Designing a nanobody against a DUF4440 domain-containing protein

The target is a DUF4440 domain-containing protein from Actinomycetes.

Target sequence: MDGQITEFARRWAAAELAGDVGALEELLTEDFRAVGPRGFVLDKEGWLRRYREDLLLHDLFEWRQIEVRRYGSTAIVIGVQSQQSTYNGTDADGHFRMTQFLTRVDGRGWRLAGAHLSPISELSAV

Starting nanobody, numbered sequentially along the chain: QVQLVESGGGLVQAGGSLRLSCAASGSMSSFTMTGWYRQAPGKQRELVAAIRRDGKLIYADSVKGRFTLSRDNAKNTVYLQMNSLKPEDTAVYYCNVVYLEQYWGQGTQVTVSS

A model of the two together, with the target as the first chain:
Amino acid sequence: MDGQITEFARRWAAAELAGDVGALEELLTEDFRAVGPRGFVLDKEGWLRRYREDLLLHDLFEWRQIEVRRYGSTAIVIGVQSQQSTYNGTDADGHFRMTQFLTRVDGRGWRLAGAHLSPISELSAV
Amino acid sequence: QVQLVESGGGLVQAGGSLRLSCAASGSMSSFTMTGWYRQAPGKQRELVAAIRRDGKLIYADSVKGRFTLSRDNAKNTVYLQMNSLKPEDTAVYYCNVVYLEQYWGQGTQVTVSS
Repeated sequence: MDGQITEFARRWAAAELAGDVGALEELLTEDFRAVGPRGFVLDKEGWLRRYREDLLLHDLFEWRQIEVRRYGSTAIVIGVQSQQSTYNGTDADGHFRMTQFLTRVDGRGWRLAGAHLSPISELSAV
Repeated sequence: QVQLVESGGGLVQAGGSLRLSCAASGSMSSFTMTGWYRQAPGKQRELVAAIRRDGKLIYADSVKGRFTLSRDNAKNTVYLQMNSLKPEDTAVYYCNVVYLEQYWGQGTQVTVSS
């Protein structure tokens, strides 16, 4: 298993948990795009603004059950994002299956280029 | 690598007080977030209190007004003053630091008897 990708995963999750915009500036590519669980697209500025404006607060943020597939200078990571959170004063707790697209950036190591989140429905668990 | 050492846990009657301490290796002012989590048997680990680098304090709703988080940057130590303790505060309390990654202490048991 690529230890640098595993280290990236830990740093990314810690930065999200802490709302650390400075760390996320370095962990995300400049052209970063994410598709949220309702299908809307955020760019890097939109992703960071959630923390910069104190809209999103995490009491718990876990990135677990990750599977890494590496293709040279790119990688696909699939895992489960579990959070206990508040968005603009409203409950934002949830579990999401997330696909991350990572790329190596010369001299900087691995960076998150894209993400896609799908909600994990608890109703289908019977 | 950040090493964390908790102390101050123990057994106390309901309504009592405890003060937890967490000493960290490295500079406390460099940490993005420092605080305490707790985990009761059969429950998921939950945030108790944290302080961000910019000084913003975060408390779980269940402890607001009873618990106070503080830090001493000269001693690289964070404190959790726990007053008006309730049996539902019984848990293992973990010091947590964010510095590039998350770091955790070994945990200290707090038991509040009724």

All structures and binding effects here are computed estimates that experiments would have to confirm.

Q: Suppose we introduce R52I and K56N into the starting design. What happens to binding?

A: Predicted binding decreases sharply. In the starting design, Arg52 in the binder's CDR2 forms a salt bridge with Asp54 in a target loop, which the binder's Lys56 only grazes. With isoleucine and asparagine in their places, no reliable binding arrangement emerges. Losing two positive charges near an acidic residue is a plausible cause.

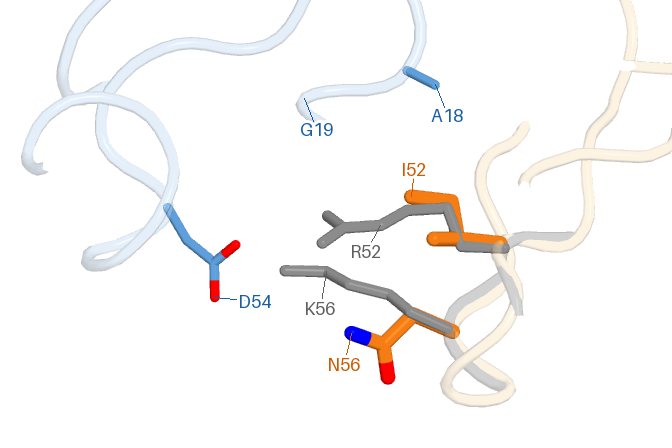
R52I and K56N overlaid on the earlier pose near target Ala18, Gly19 and Asp54, with old side chains gray, new ones orange and target residues blue. The close-ups each come from a single predicted structure, whose polar contacts are dashed; some don't hold up in repeat predictions, and the text doesn't count them.

Q: Compare the L100F, Q102E variant with the starting design: which binds the target more tightly?

A: The starting design is predicted to, by a wide margin. Its CDR3 lies along a target helix, with Leu100 against the target's Arg11 and Gln102 against Ala14 and Leu17. The variant finds no convincing placement. Phenylalanine may be too bulky, or glutamate's charge may be unwelcome beside two nonpolar residues.

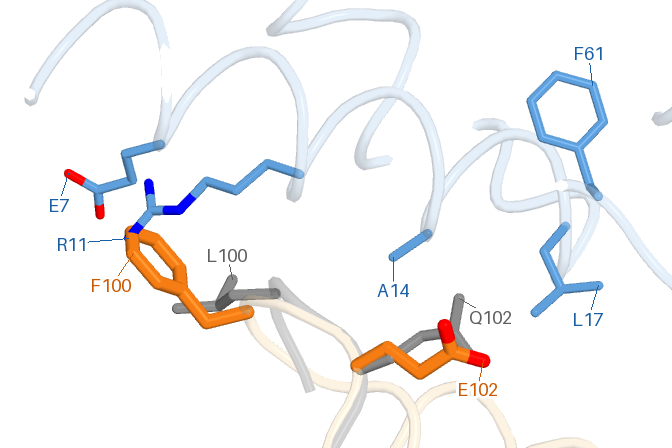
L100F and Q102E overlaid on the earlier pose near target Arg11, Ala14 and Leu17.

Q: A quick check on K56E with V98M: gain, loss, or wash?

A: A large predicted loss, leaving the binder's position uncertain. Val98 in CDR3 sits against the target's small Ala14, where a longer methionine may not fit. Reversing the charge at binder position 56 could also repel the target's Asp54.

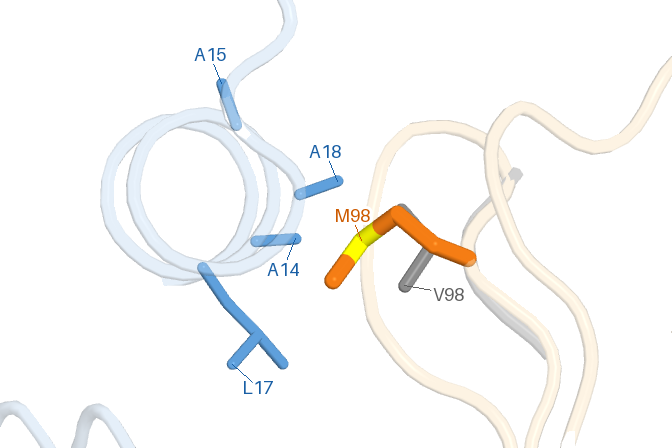
V98M overlaid on the earlier pose near target Ala14, Leu17 and Ala18.

Q: If we introduce R52N and L100G, how does binding respond?

A: Predicted binding falls steeply, and the model cannot settle on a complex. Neutral asparagine cannot reproduce the salt bridge from the binder's Arg52 to the target's Asp54, while glycine removes the side chain that leans on the target's Arg11. This pair alone cannot tell us which change matters.

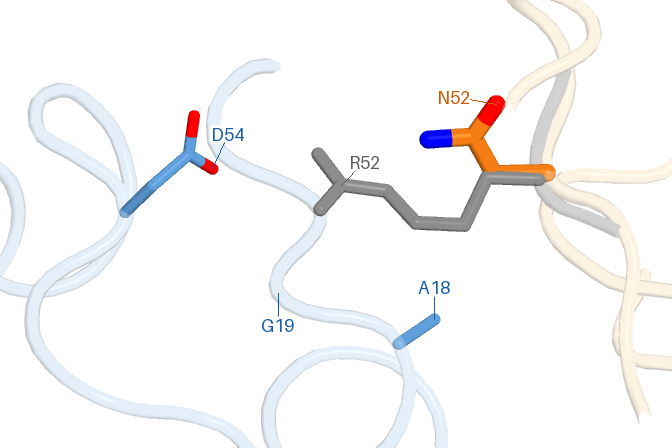
R52N overlaid on the earlier pose near target Ala18, Gly19 and Asp54.

Q: Which binds more tightly, the M33L, K56A variant or the starting design?

A: The starting design, by far, in the prediction. Met33 in its CDR1 covers the target's Leu17 and Ala18, and the variant has no dependable binding position. Leucine is also hydrophobic, but its branched shape may fit less well than flexible methionine. The loss of the binder's Lys56 charge could contribute too.

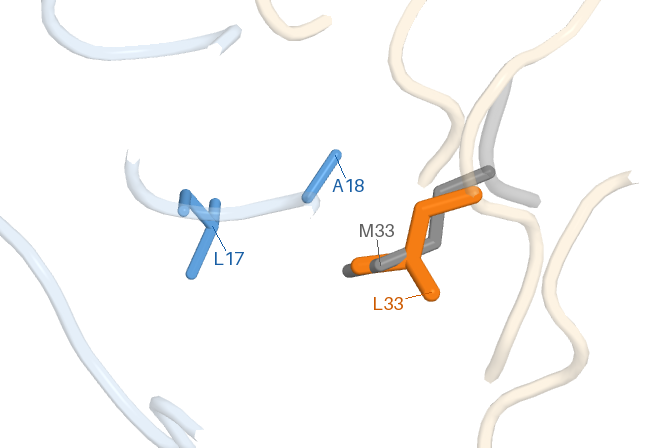
M33L near target Leu17 and Ala18.

Q: Is T32R with L100I a gain, a loss, or a wash?

A: A heavy computed loss, with no trustworthy complex. Thr32 in CDR1 rests against Asp20 in a target loop and hydrogen-bonds to it. Arginine might seem a natural partner for aspartate, but may be too long for so close a contact. Isoleucine also alters the shape facing the target's Arg11, so the cause stays open.

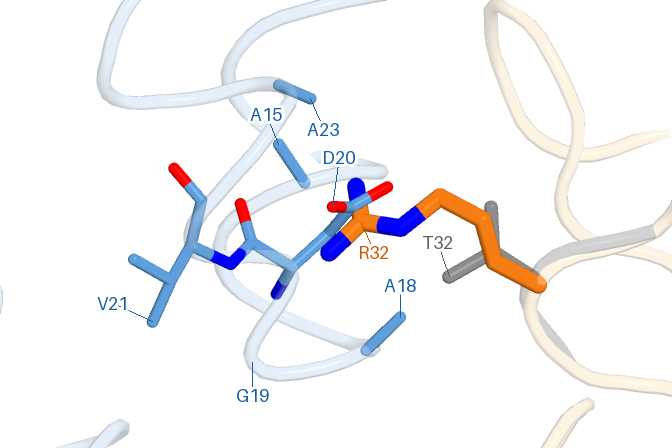
T32R overlaid on the earlier pose near target Ala18, Gly19 and Asp20.

Q: Suppose we introduce T32P and L100G. What happens to binding?

A: Predicted binding increases greatly. The binder's Pro32 stays against the target's Asp20, though without threonine's hydrogen bond. Gly100 only brushes the target's Arg10, Arg11 and Ala14, where leucine pressed against Arg11.

Thinner contacts do not explain the gain. Proline may stiffen CDR1 in a useful shape, and glycine may let CDR3 settle along the helix. L100G also appeared in the unfavorable pairing with R52N, so its company evidently matters. Both substitutions carry forward in the best design so far.

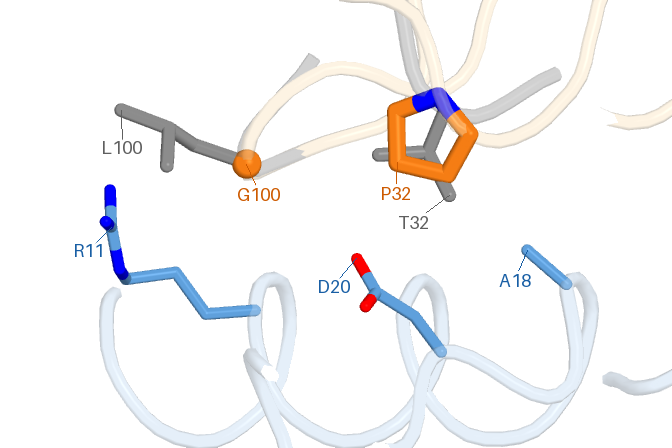
T32P and L100G near target Arg11, Ala18 and Asp20.

Q: Compare the P32T, K56I variant with the best design so far: which binds more tightly?

A: The best design so far is predicted to. The restored Thr32 touches the target's Asp20 but does not recover its hydrogen bond. The binder's Ile56 makes fuller contact with the target's Asp54 than lysine did, yet offers that charge only a nonpolar surface. Either this mismatch or the loss of proline's rigidity could explain the decline.

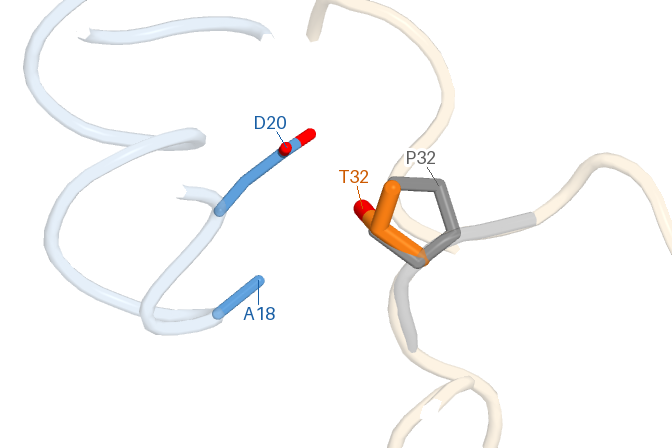
P32T near target Ala18 and Asp20.

Q: A quick check on P32G with M33R: gain, loss, or wash?

A: A large predicted loss, and the binder no longer has a clear placement. Glycine removes the proline ring that meets the target's Asp20 and probably loosens CDR1. Arginine puts a charge where methionine covers the target's nonpolar Leu17 and Ala18. Either could unsettle the loop.

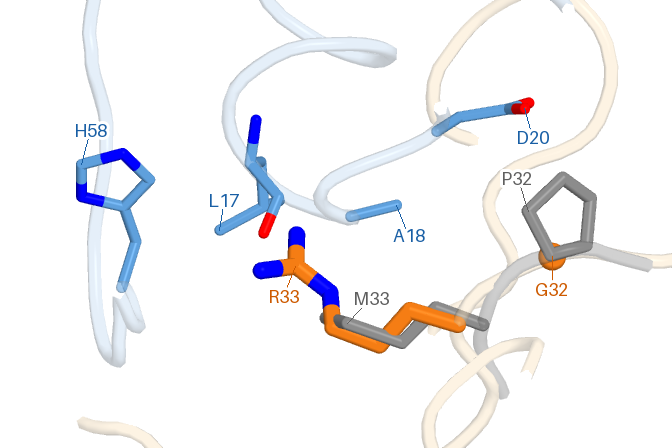
M33R and P32G overlaid on the earlier pose near target Leu17, Ala18 and Asp20.

Q: If we introduce R52H and E101K, what happens to binding?

A: Predicted binding drops sharply, with no credible complex. Glu101 in CDR3 lies against the target's Arg10 and forms a salt bridge with it, despite the like charge of the target's Glu7 nearby. Lysine would turn that attraction into repulsion. Histidine, short and mostly neutral, is also unlikely to replace Arg52's bridge to the target's Asp54.

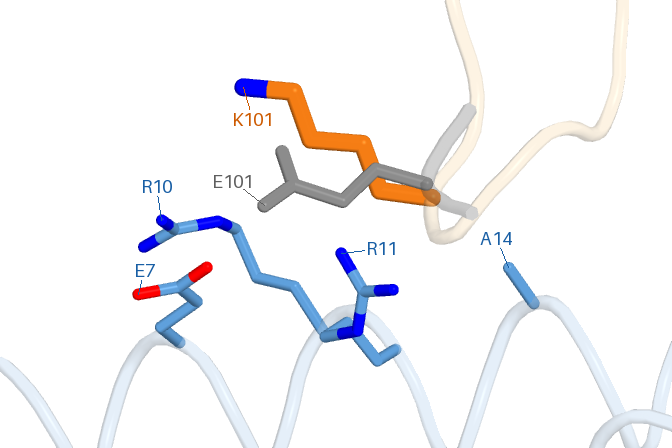
E101K overlaid on the earlier pose near target Glu7, Arg10 and Arg11.

Q: Which binds more tightly, the R52Y, E101D variant or the best design so far?

A: The best design so far, by a wide computed margin, as the variant's position is unresolved. Aspartate keeps the negative charge at binder position 101 but is one carbon shorter and may fall short of the target's Arg10. Tyrosine removes the charge facing the target's Asp54, so we cannot judge aspartate on its own.

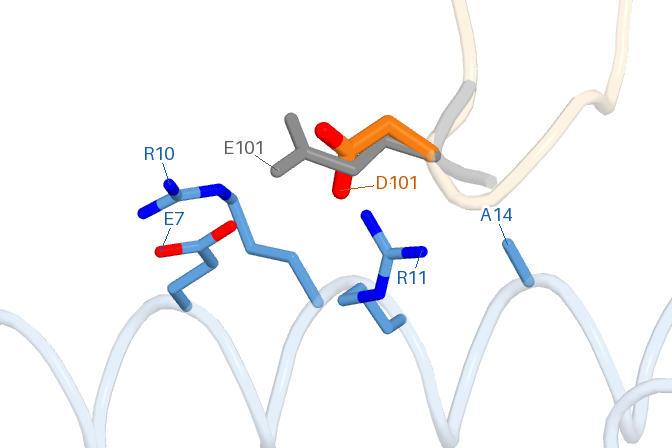
E101D overlaid on the earlier pose near target Glu7, Arg10 and Arg11.

Q: Is I58V with V98S a gain, a loss, or a wash?

A: A severe predicted loss, with no reliable fit. Ile58 in CDR2 lies against Leu57 on a target strand, and the binder's Val98 now meets both Ala14 and Ala18 on the helix. Valine trims the first contact, while serine makes the second smaller and polar. Together with V98M, this hints that position 98 prefers a compact hydrophobic residue, though neither change stands alone.

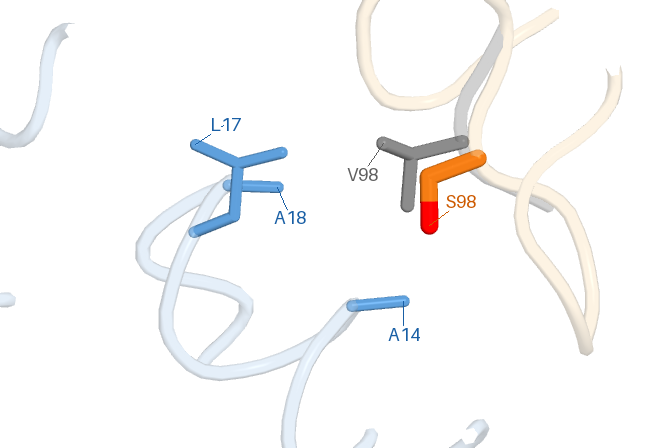
V98S overlaid on the earlier pose near target Ala14, Leu17 and Ala18.

Q: Suppose we introduce R52D and G100L. How does binding respond?

A: Predicted binding decreases greatly, and no convincing complex forms. Aspartate at binder position 52 would face the target's Asp54 with a like charge, probably replacing a salt bridge with repulsion. Leucine returns bulk to where glycine skims the target helix, but the starting design accommodates it, which points toward aspartate.

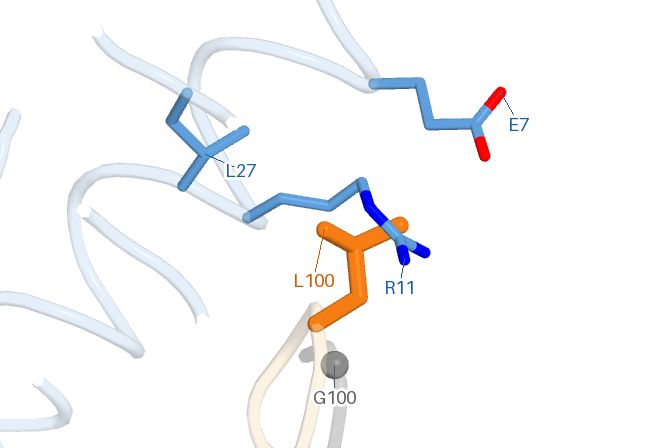
G100L overlaid on the earlier pose near target Glu7 and Arg11.

Q: Compare the R52K, G100L variant with the best design so far: which binds more tightly?

A: The best design so far is predicted to, although the variant keeps a defined binding position. The binder's Lys52 hydrogen-bonds to the backbone of the target's Ala18 instead of bridging to Asp54. Leu100 only grazes the helix, as glycine did, and a hydrogen bond from framework Gln44 to the target's Gln84, seen in the starting design, returns.

This design differs from the previous one only at position 52, so lysine is clearly favored over aspartate there. A long, positive side chain seems to suit the site.

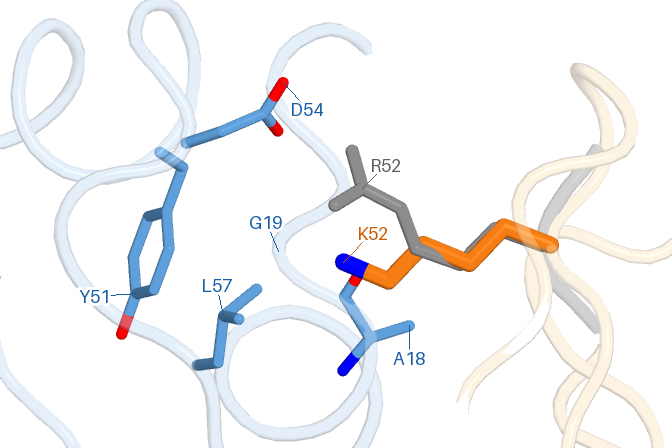
R52K near target Ala18, Gly19 and Asp54.

Q: A quick check on P32G with E101L: gain, loss, or wash?

A: A large computed loss, leaving the placement in doubt. Leucine at binder position 101 cannot form a salt bridge with the target's Arg10, and easing the repulsion from Glu7 does not rescue the pair. Glycine again removes the ring beside the target's Asp20, so either substitution may be responsible.

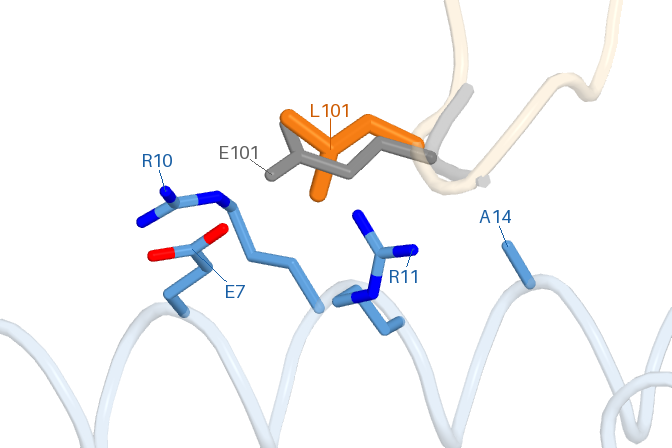
E101L overlaid on the earlier pose near target Glu7, Arg10 and Arg11.

Q: If we introduce M28I and I58N, what happens to binding?

A: Predicted binding increases. Position 28 in CDR1 makes no lasting target contact as either methionine or isoleucine. The binder's Asn58 gives up the contact with the target's Leu57 and hydrogen-bonds to Asp59 instead, something neither isoleucine nor valine can do with its side chain.

Other CDR2 contacts shift. The binder's Arg52 leaves the target's Asp54 and hydrogen-bonds to the backbone of Leu17, while the binder's Arg53 gains a salt bridge with the target's Asp20. Asn58 is the likelier driver, but an indirect effect of Ile28 is possible. Both substitutions are kept.

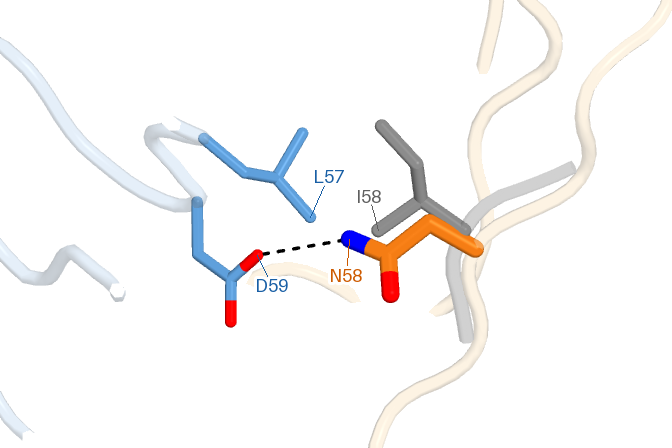
I58N near target Leu57 and Asp59.

The best design overall carries M28I, T32P, I58N and L100G. It is predicted to bind far better than the starting design, with a confidently modelled interface.

Final nanobody: QVQLVESGGGLVQAGGSLRLSCAASGSISSFPMTGWYRQAPGKQRELVAAIRRDGKLNYADSVKGRFTLSRDNAKNTVYLQMNSLKPEDTAVYYCNVVYGEQYWGQGTQVTVSS

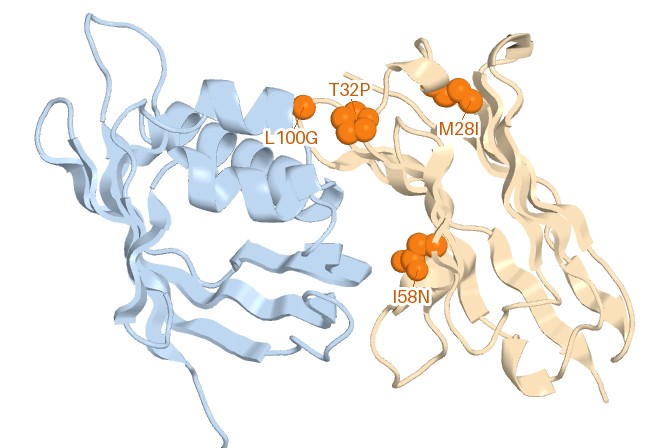
The final complex, with the target pale blue, the binder pale orange and the side chains that differ from the start as orange spheres.

What does this target want from a binder? Along its helix, the predictions favor close, mostly nonpolar contact: binder Met33 over Leu17 and Ala18, compact Val98 against Ala14 and Ala18, and neutral Gln102 against Ala14 and Leu17. They also favor Glu101 paired with the target's Arg10, beside a small Gly100.

At the target's Asp20, the predictions favor rigid Pro32 and positive Arg53 from the binder. At position 52 they favor arginine, which finally hydrogen-bonds to the target backbone at Leu17 and His58, so its value seems to go beyond one salt bridge. On the target strand, Asp59 takes a hydrogen bond from the binder's Asn58, a backbone hydrogen bond from framework Tyr37 and contact from framework Leu47. Tyr37 also meets the target's Leu60. Like charges remain close between binder Glu101 and target Glu7, and between the two chains' Asp54 residues.

The predictions argue against neutral or acidic residues at binder position 52, glycine or arginine at 32, added charge over the helix's nonpolar patch, and replacing Val98 or Glu101. Because every design changes two residues, most of these preferences are inferences from pairs.